The binder covers a patch of a DUF6884 domain-containing protein from Catenulisporales. This surface combines helices, bearing aromatic and charged side chains, with neighbouring strands and loops. The binder is a helical miniprotein of 90 residues.

Target sequence: MATSTAASIILVGDGTAQLSEPVAARDLYVSPLFASRRAQAEESGVPWFVVSGRWGLIDPDEVIAPYSFSFTQQSVNYRRAWGRFVAEQLCLVASVGRDTVVEINAGGAYAAALVNPIQYLGAQVRRATVDANGAGHEPR

Starting binder sequence: RKALRIILKFFSSKGSREEWFVMGLSFAELADLGYEDFDDILKELAKGSSKKAEKLYKKMKEAFDEYIKELGLNFDFDKLMKKFLEKLNR

In silico complex, binder last:
């Protein structure tokens, strides 16, 4: 429980800066913040996924068309249901249990929606240090 | 948890990603209202005759209609739910 070396999963938030054609999700988002989070996730060697307010949990290799969506402008009910939905999607694609540590590299609105549903599954939730000082906020 | 995963698995294999997402959100709404055993919810919905089942169906449909509007989609909850319930009862 106290160690961060347990099994880990990394969630990386999407972004508004996107390529203009469908590509693998890992390549779709082109902001410097996403690029940094992708690089950290890929260096870690653990499974990682994109989270999107429009689509939920996205495998980095899934082809996604560019889209426009504001998660923070959605209703409280939408954001709450979204967090539960993403947590359940995670259980379909990964082993999630009491030894799991899920790292969230995303803006505060995504993290706020995800913490409780992921903890309800029995996992620990961790935020990246960059997000702790507000640098990871989605401006829109 | 088991029932929500069954629902997500069904729609991921039988519908578009958009259908999967909006139906998933609608069922997730019920979990946030404290319904702990979706198997009991699904059994009640499949019966279709109880007052509890009617209230749950209406609540899901209201959430679905809101999500469809917010997402700019055009799906019919009754049609999608009928397809799901028919497969569940086979």
């Amino acid at each position: 429980m106290a160690t961060s070396t347990a099994a880990s999963i990394i969630l990386v938030g999407d972004g508004t800066a996107q390529l203009s054609e469908p590509v693998a999700a890992r390549d779709l988002y082109v902001s410097p913040l996403f690029a940094s989070r992708r690089a950290q996730a890929e260096e870690s060697g653990v499974p990682w996924f994109v989270v999107s307010g429009r689509w939920g949990l996205i495998d980095p290799d899934e082809v996604i068309a560019p889209y426009s969506f504001s998660f923070t402008q959605q209703s409280v009910n939408y954001r709450r249901a979204w967090g539960r939905f993403v947590a359940e999607q995670l259980c379909l694609v990964a082993s999630v249990g009491r030894d799991t540590v899920v790292e969230i590299n995303a803006g505060g609105a995504y993290a706020a929606a995800l913490v409780n549903p992921i903890q309800y599954l029995g996992a620990q939730v961790r935020r990246a240090t960059v997000d702790a000082n507000g640098a990871g906020h989605e401006p829109r | 948890r088991k029932a929500l995963r069954i629902i997500l698995k069904f729609f991921s294999s039988k519908g578009s990603r958009e259908e999967w997402f909006v139906m998933g959100l609608s069922f997730a709404e019920l979990a946030d209202l404290g319904y702990e055993d979706f198997d009991d919810i699904l059994k009640e919905l499949a019966k279709g005759s109880s007052k509890k089942a009617e209230k749950l169906y209406k609540k899901m449909k209201e959430a679905f209609d809101e999500y469809i509007k917010e997402l700019g989609l055009n799906f019919d909850f009754d049609k999608l739910m009928k397809k799901f319930l028919e497969k569940l009862n086979r």

All structures here are models, and every effect on binding is calculated rather than measured. Each design applies replacements to the running best, initially the starting binder, and is compared with it.

We begin with Arg17Met+Glu18Phe, in the binder's second helix. Arg17 lies against target Trp55, hydrogen-bonds to the backbone of Trp55 and Leu57, and forms a salt bridge with Glu62. Binder Glu18 pairs with target Arg54 and also touches Trp55. The change is predicted to be severely damaging. No reliable complex emerges, plausibly because two hydrophobic side chains cannot take over these polar bonds.

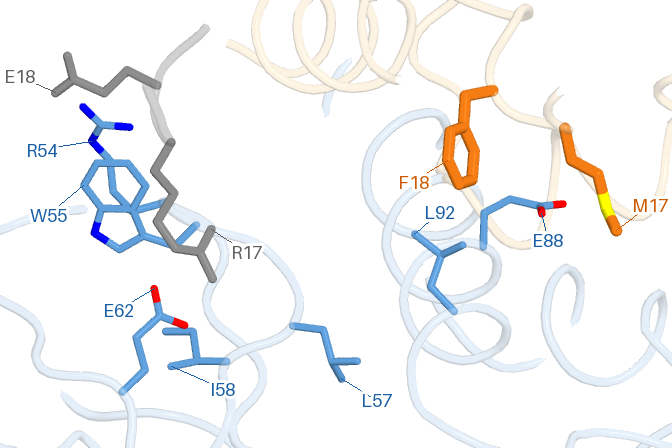
Arg17Met+Glu18Phe overlaid on the earlier pose near target Arg54, Trp55 and Glu62, with old side chains gray, new ones orange and target residues blue. Dashes in these pictures mark polar contacts in a single prediction; some don't hold up in repeat predictions, and the text doesn't count them.

Arg17His+Glu29Lys changes the same arginine, along with a glutamate that only grazes target Asn77 and Ala81. It is predicted to weaken binding greatly, and the binder's placement becomes uncertain. Histidine is shorter than arginine and mostly neutral, so it may fail to pair with target Glu62, though the charge reversal could also contribute.

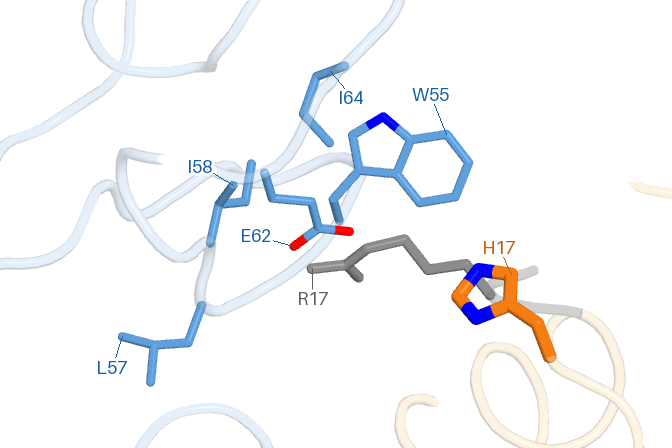
Arg17His overlaid on the earlier pose beside target Trp55, Leu57 and Glu62.

In Arg5Lys+Gly24Pro, the original arginine bridges to target Glu88 and rests on Cys91 and Leu92, while the glycine lies just within reach of target Phe85. A large weakening of binding is predicted, with no dependable pose. Lysine keeps the charge, so suspicion falls on proline, which lacks a backbone amide hydrogen and could distort the second helix.

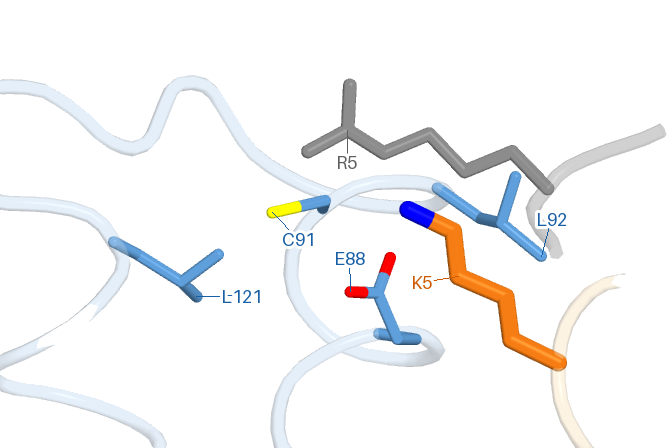
Arg5Lys overlaid on the earlier pose near target Glu88, Cys91 and Leu92.

Tyr67Leu+Leu71Met moves to the binder's fourth helix. Both original residues contact target Tyr78, and Leu71 also meets Arg54 and Phe69. The pair is predicted to be tolerated, leaving the running best in place. Leu67 retains the contact with Tyr78, Met71 retains only Arg54, and binder Ala28 picks up target Phe85. Keeping both positions hydrophobic seems sufficient in this setting.

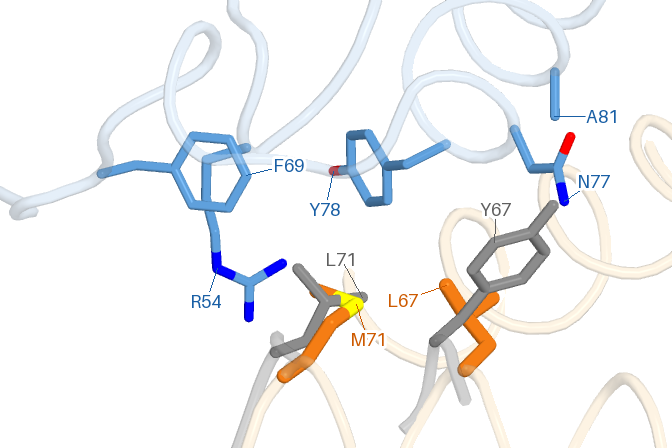
Tyr67Leu+Leu71Met beside target Arg54, Phe69 and Tyr78.

Next comes Ala31Glu+Ile68Val. The alanine sits against target Arg84, and the isoleucine has no steady contact with the target. This design is predicted to be highly advantageous and becomes the running best. Glu31 keeps the packing and adds a salt bridge to Arg84, while Val68 stays off the interface. Binder Lys2 also gains a bridge to target Glu88, and binder Leu4 reaches Arg84. Better charge matching is the likely explanation, although the two replacements are not tested separately.

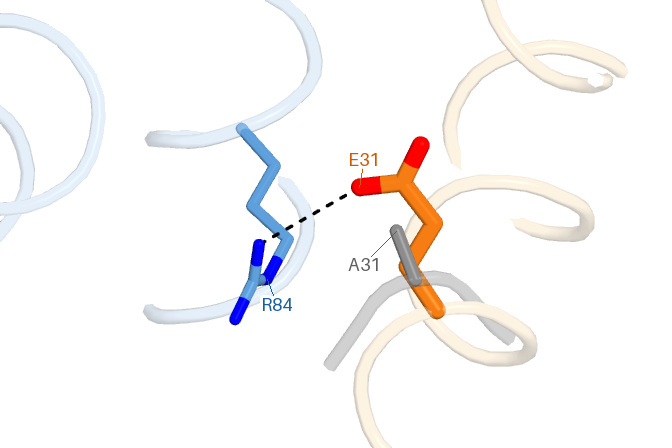
Ala31Glu beside target Arg84.

Ala28Leu+Glu70Ser, made on this new background, alters an alanine lying on target Ala81 and a glutamate that brushes target Gln74, Ser75 and Tyr78. The combination is predicted to be very damaging and yields no trustworthy pose. Where two alanines meet, the helices approach closely, so leucine may simply not fit.

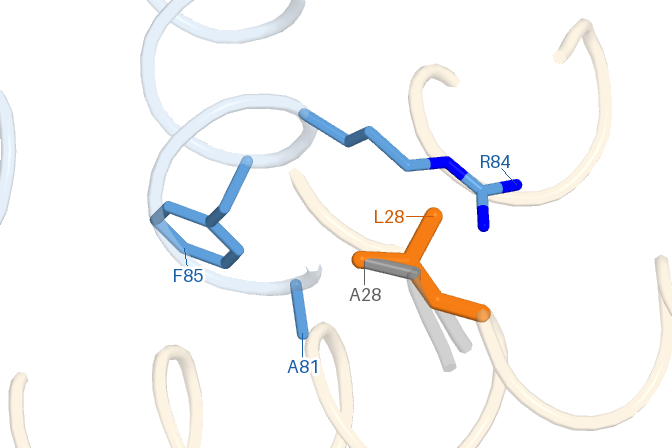
Ala28Leu near target Ala81, Arg84 and Phe85.

Glu36Asp+Phe38Tyr concerns the third helix, where binder Glu36 skims target Tyr120 and Phe38 has no lasting target contact. Binding is predicted to weaken. Neither new residue holds the target, and two salt bridges disappear: binder Lys2 to target Glu88, and binder Asp32 to target Arg80. The effect looks indirect, perhaps a shift in how the binder sits.

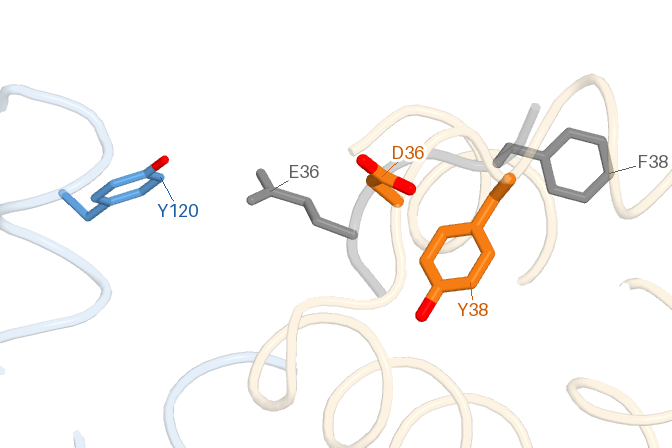
Glu36Asp+Phe38Tyr with target Tyr120.

Consider Leu8Val+Leu73Glu. Leu8, in the first helix, packs against target Phe85, Glu88, Gln89 and Leu92, whereas Leu73, in a loop, hardly meets target Arg54. These replacements are predicted to be damaging. Val8 no longer reaches Leu92, and Glu73 makes no steady contact. Elsewhere, binder Glu29 gains a bridge to target Arg80, but binder Lys2 loses Glu88 and binder Tyr67 loses Tyr78. The shorter valine probably fills its hydrophobic site less well.

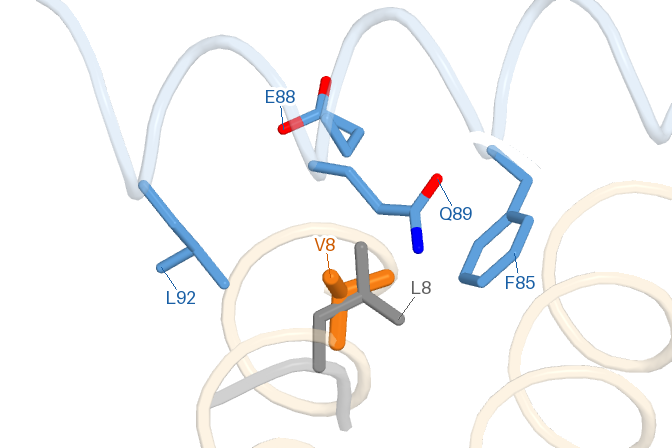
Leu8Val against target Phe85, Glu88, Gln89 and Leu92.

Glu36Asp+Phe84Leu again shortens the glutamate near target Tyr120, now alongside a phenylalanine in the binder's fifth helix with no steady target contact. The design is predicted to weaken binding. Neither new side chain engages the target, and binder Leu4 shifts from target Arg84 to Phe85. These contacts do not explain the loss.

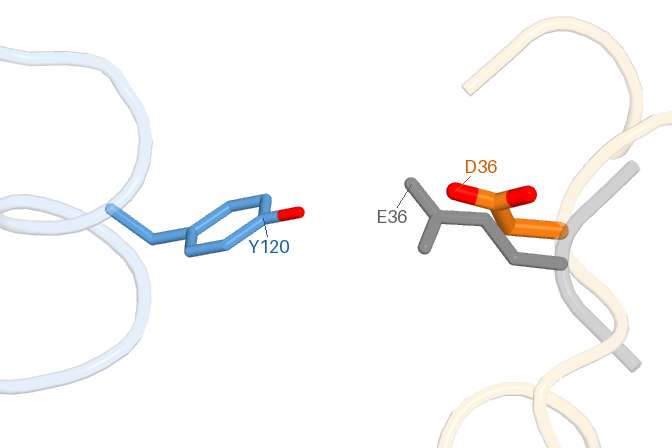
Glu36Asp with target Tyr120.

Glu36Asp+Leu73Glu combines two peripheral positions, in slight contact with target Tyr120 and Arg54 respectively. Together they are predicted to be tolerated, and the running best stands. Both slight contacts vanish, as do those of binder Lys2 with target Glu88 and binder Leu4 with Arg84. In exchange, binder Glu29 bridges to target Arg80, and binder Phe75 and Phe77 meet target Tyr78 and Asn77. This balance suggests that the partner replacements mattered in the three preceding designs.

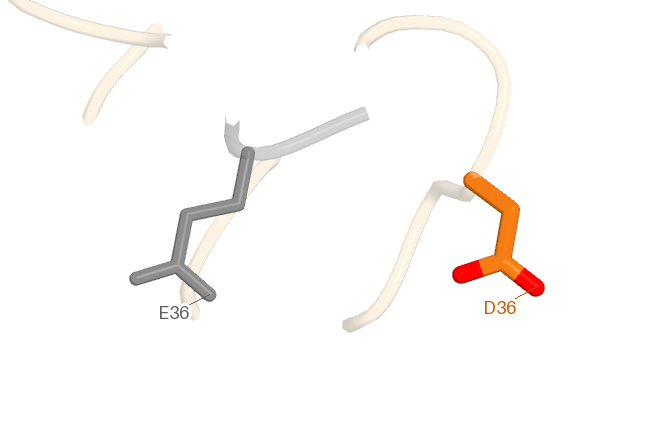
Glu36Asp with the earlier binder overlaid on the new pose, where no target residue is near enough to draw.

Glu31Leu+Leu71Glu replaces the glutamate paired with target Arg84 and the leucine resting on target Arg54, Phe69 and Tyr78. Binding is predicted to weaken sharply, and the complex cannot be modelled with confidence. Either replacement could be responsible: one removes a salt bridge, and the other puts a charge against aromatic rings.

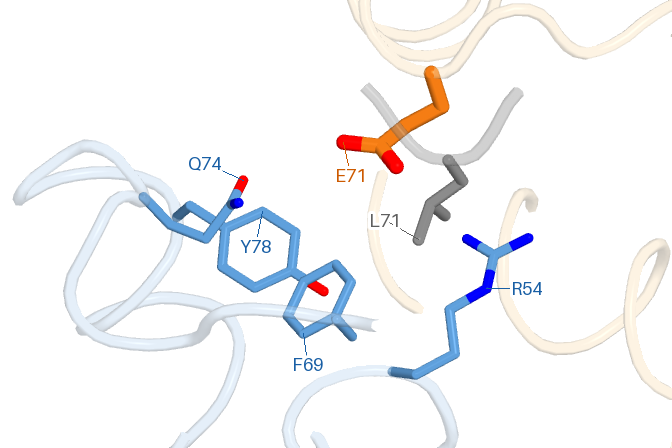
Leu71Glu near target Arg54, Phe69 and Tyr78.

Leu25Trp+Leu71Asp changes that same leucine and a second one, which nestles among target Tyr78, Ala81, Trp82 and Phe85. The result is predicted to be severely damaging, again without a credible pose. Tryptophan may overfill the hollow, while aspartate is costly to strip of water and offers little hydrophobic surface.

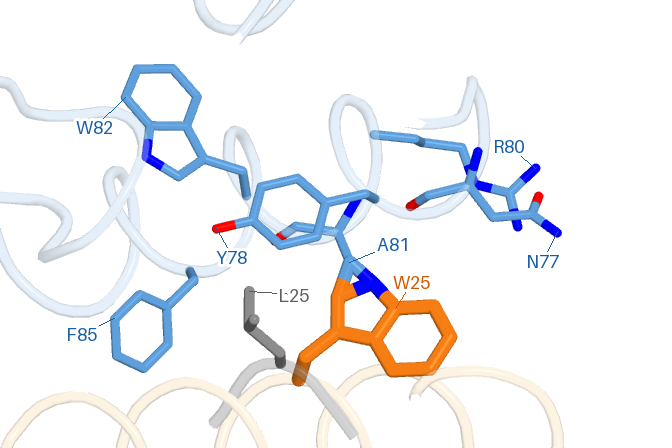
Leu25Trp among target Tyr78, Ala81, Trp82 and Phe85.

With Arg5Tyr+Leu71Asn, the positions at issue are the arginine bridging to target Glu88 and the leucine on target Arg54, Phe69 and Tyr78. This pair is predicted to weaken binding greatly, leaving the pose unresolved. Tyrosine cannot form the salt bridge, and asparagine is probably too polar for the site. All three polar residues tried at binder position 71 fare badly, though each comes with a second replacement.

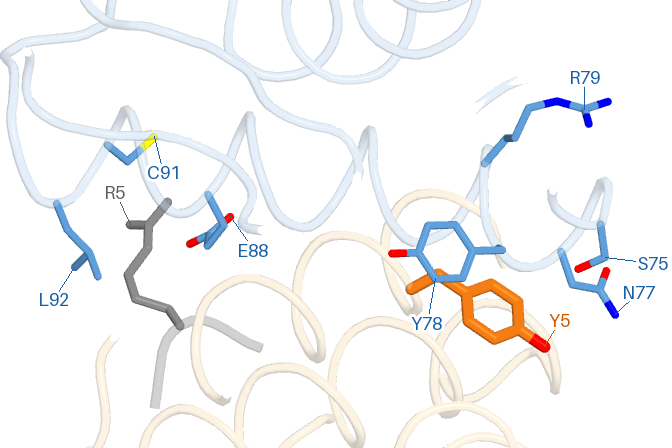
Arg5Tyr overlaid on the earlier pose, with target residues including Tyr78, Glu88, Cys91 and Leu92.

Trp20Gly+Ser49Lys involves a tryptophan leaning on target Gln89 and a loop serine with no regular target contact. It is predicted to be heavily damaging, and no convincing complex forms. Glycine removes the whole side chain and favors helices poorly, so it may loosen the second helix. A contribution from the lysine cannot be excluded.

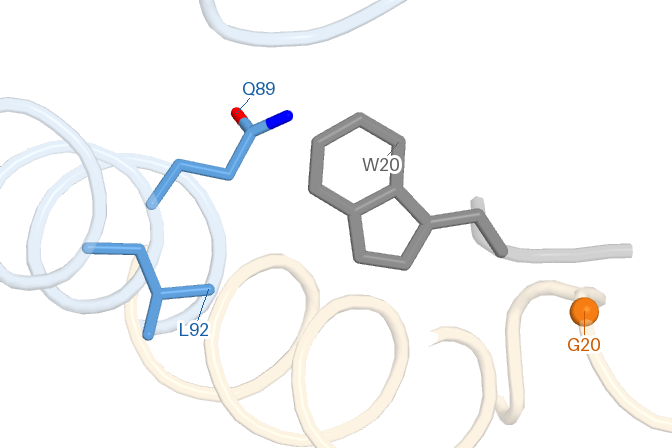
Trp20Gly overlaid on the earlier pose near target Gln89 and Leu92.

Tyr67Leu+Leu71Met now returns, on the background containing Glu31 and Val68. As before, both original residues touch target Tyr78, and Leu71 also touches Arg54 and Phe69. This time a large weakening of binding is predicted. Both new residues contact only Tyr78. Binder Arg1 gains target Tyr120, but binder Lys2 loses Glu88 and Leu4 loses Arg84. The contacts alone do not account for so large a drop, and tolerance on one background evidently need not transfer to another.

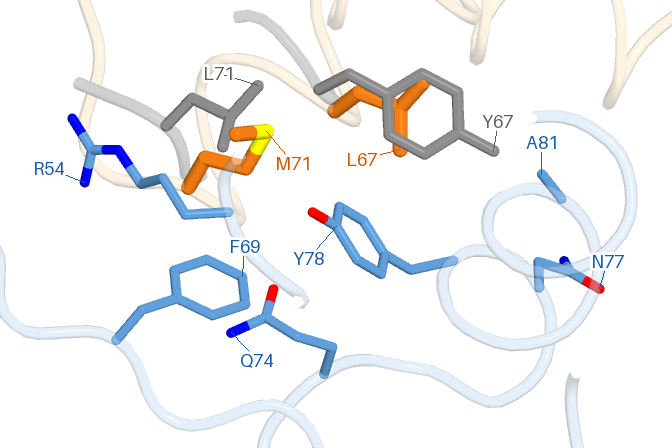
Tyr67Leu+Leu71Met near target Arg54, Phe69 and Tyr78.

Arg17Phe+Glu29Tyr places aromatic rings at two positions. The arginine contacts target Trp55, the Leu57 backbone and Glu62, while the glutamate lightly touches target Asn77 and Ala81. The design is predicted to be very damaging and has no reliable pose. Phenylalanine could pack against Trp55, but it supplies neither charge nor hydrogen bonds, which probably matter more here.

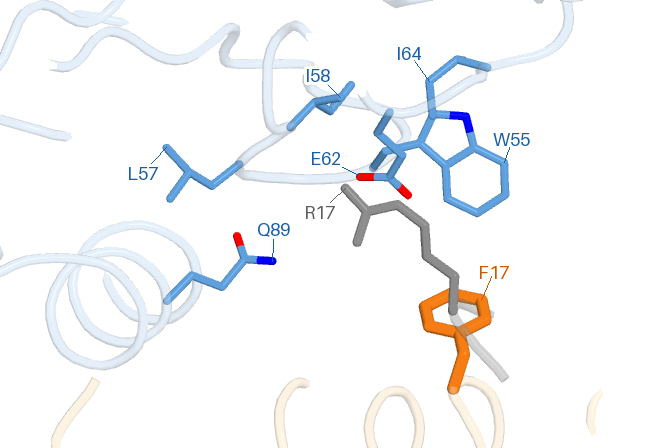
Arg17Phe overlaid on the earlier pose beside target Trp55, Leu57 and Glu62.

Lys2Ala+Arg17Lys changes two basic residues, which bridge to target Glu88 and Glu62 respectively. It is predicted to weaken binding, though less than the other designs altering Arg17. Ala2 loses hold of the target. Lys17 keeps the Glu62 bridge and packs against target Trp55 and Ile64, but lacks the backbone hydrogen bond, and binder Leu25 loses target Phe85. Positive charge thus seems to preserve the pose, while arginine's branched tip may add useful hydrogen bonding.

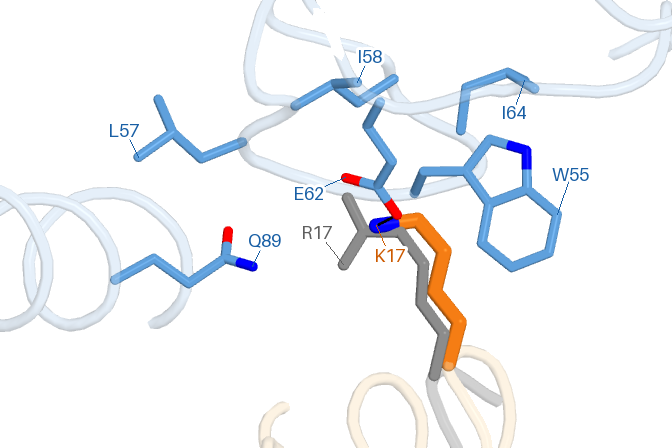
Arg17Lys beside target Trp55, Leu57, Glu62 and Ile64.

Trp20Gln+Leu73Glu alters the tryptophan on target Gln89 and the loop leucine at the edge of target Arg54. This combination is predicted to strengthen binding and becomes the running best. Gln20 only brushes target Phe85, and Glu73 has no steady contact. Binder Arg1 gains target Tyr120, Phe21 gains Gly56, and Glu29 bridges to Arg80, as in every design containing Glu73. Binder Lys2 and Leu4 lose target Glu88 and Arg84 respectively. The benefit appears indirect and cannot be assigned to either replacement. A large ring is apparently unnecessary at position 20, and glutamine, unlike glycine, suits a helix.

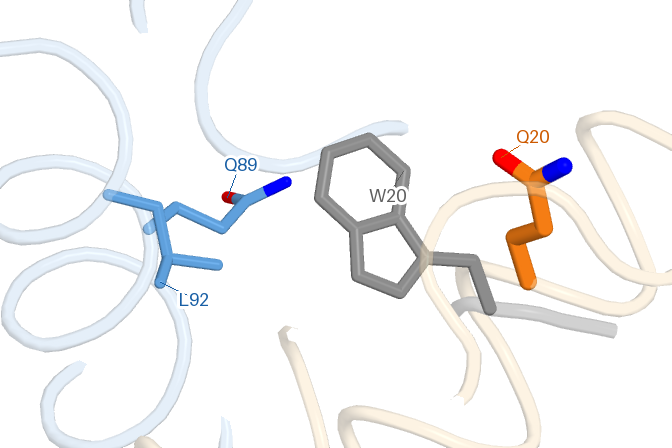
Trp20Gln near target Gln89 and Leu92.

This design is the overall best, carrying Trp20Gln+Ala31Glu+Ile68Val+Leu73Glu. It has a confidently modelled interface and is predicted to bind much more strongly than the starting binder.

Final binder sequence: RKALRIILKFFSSKGSREEQFVMGLSFAELEDLGYEDFDDILKELAKGSSKKAEKLYKKMKEAFDEYVKELGENFDFDKLMKKFLEKLNR

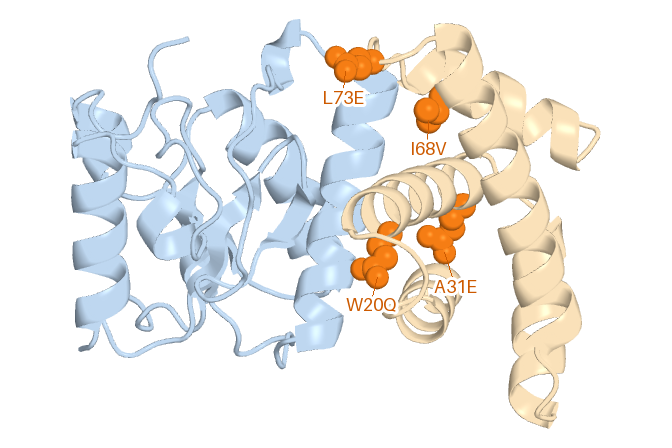
The final complex, with the target pale blue, the binder pale orange and side chains that differ from the start as orange spheres.

For this target, the predictions favor a hydrophobic center bordered by matched charges. Binder Phe21 and Leu25 cover target Tyr78, Trp82 and Phe85, with Leu8 also on Phe85 and little Ala28 facing Ala81. Binder Phe75 and Phe77 extend the cover over Tyr78, and binder Asp78 hydrogen-bonds to target Ser75 and Asn77. Around this center, arginine is favored at binder position 17 for target Glu62 and the nearby backbone, and at position 5 for target Glu88. Acidic side chains suit the target's arginines: binder Glu18 meets Arg54, while Glu29, Glu31 and Asp32 meet Arg80 and Arg84.

Because the replacements come in pairs, the cautions are inferences. The predictions argue against removing those charges, enlarging binder positions 25 or 28, shortening Leu8, or putting proline or a new glycine into the second helix. They also disfavor polar residues at position 71, even though Leu71 is not among the main contacts in the final model.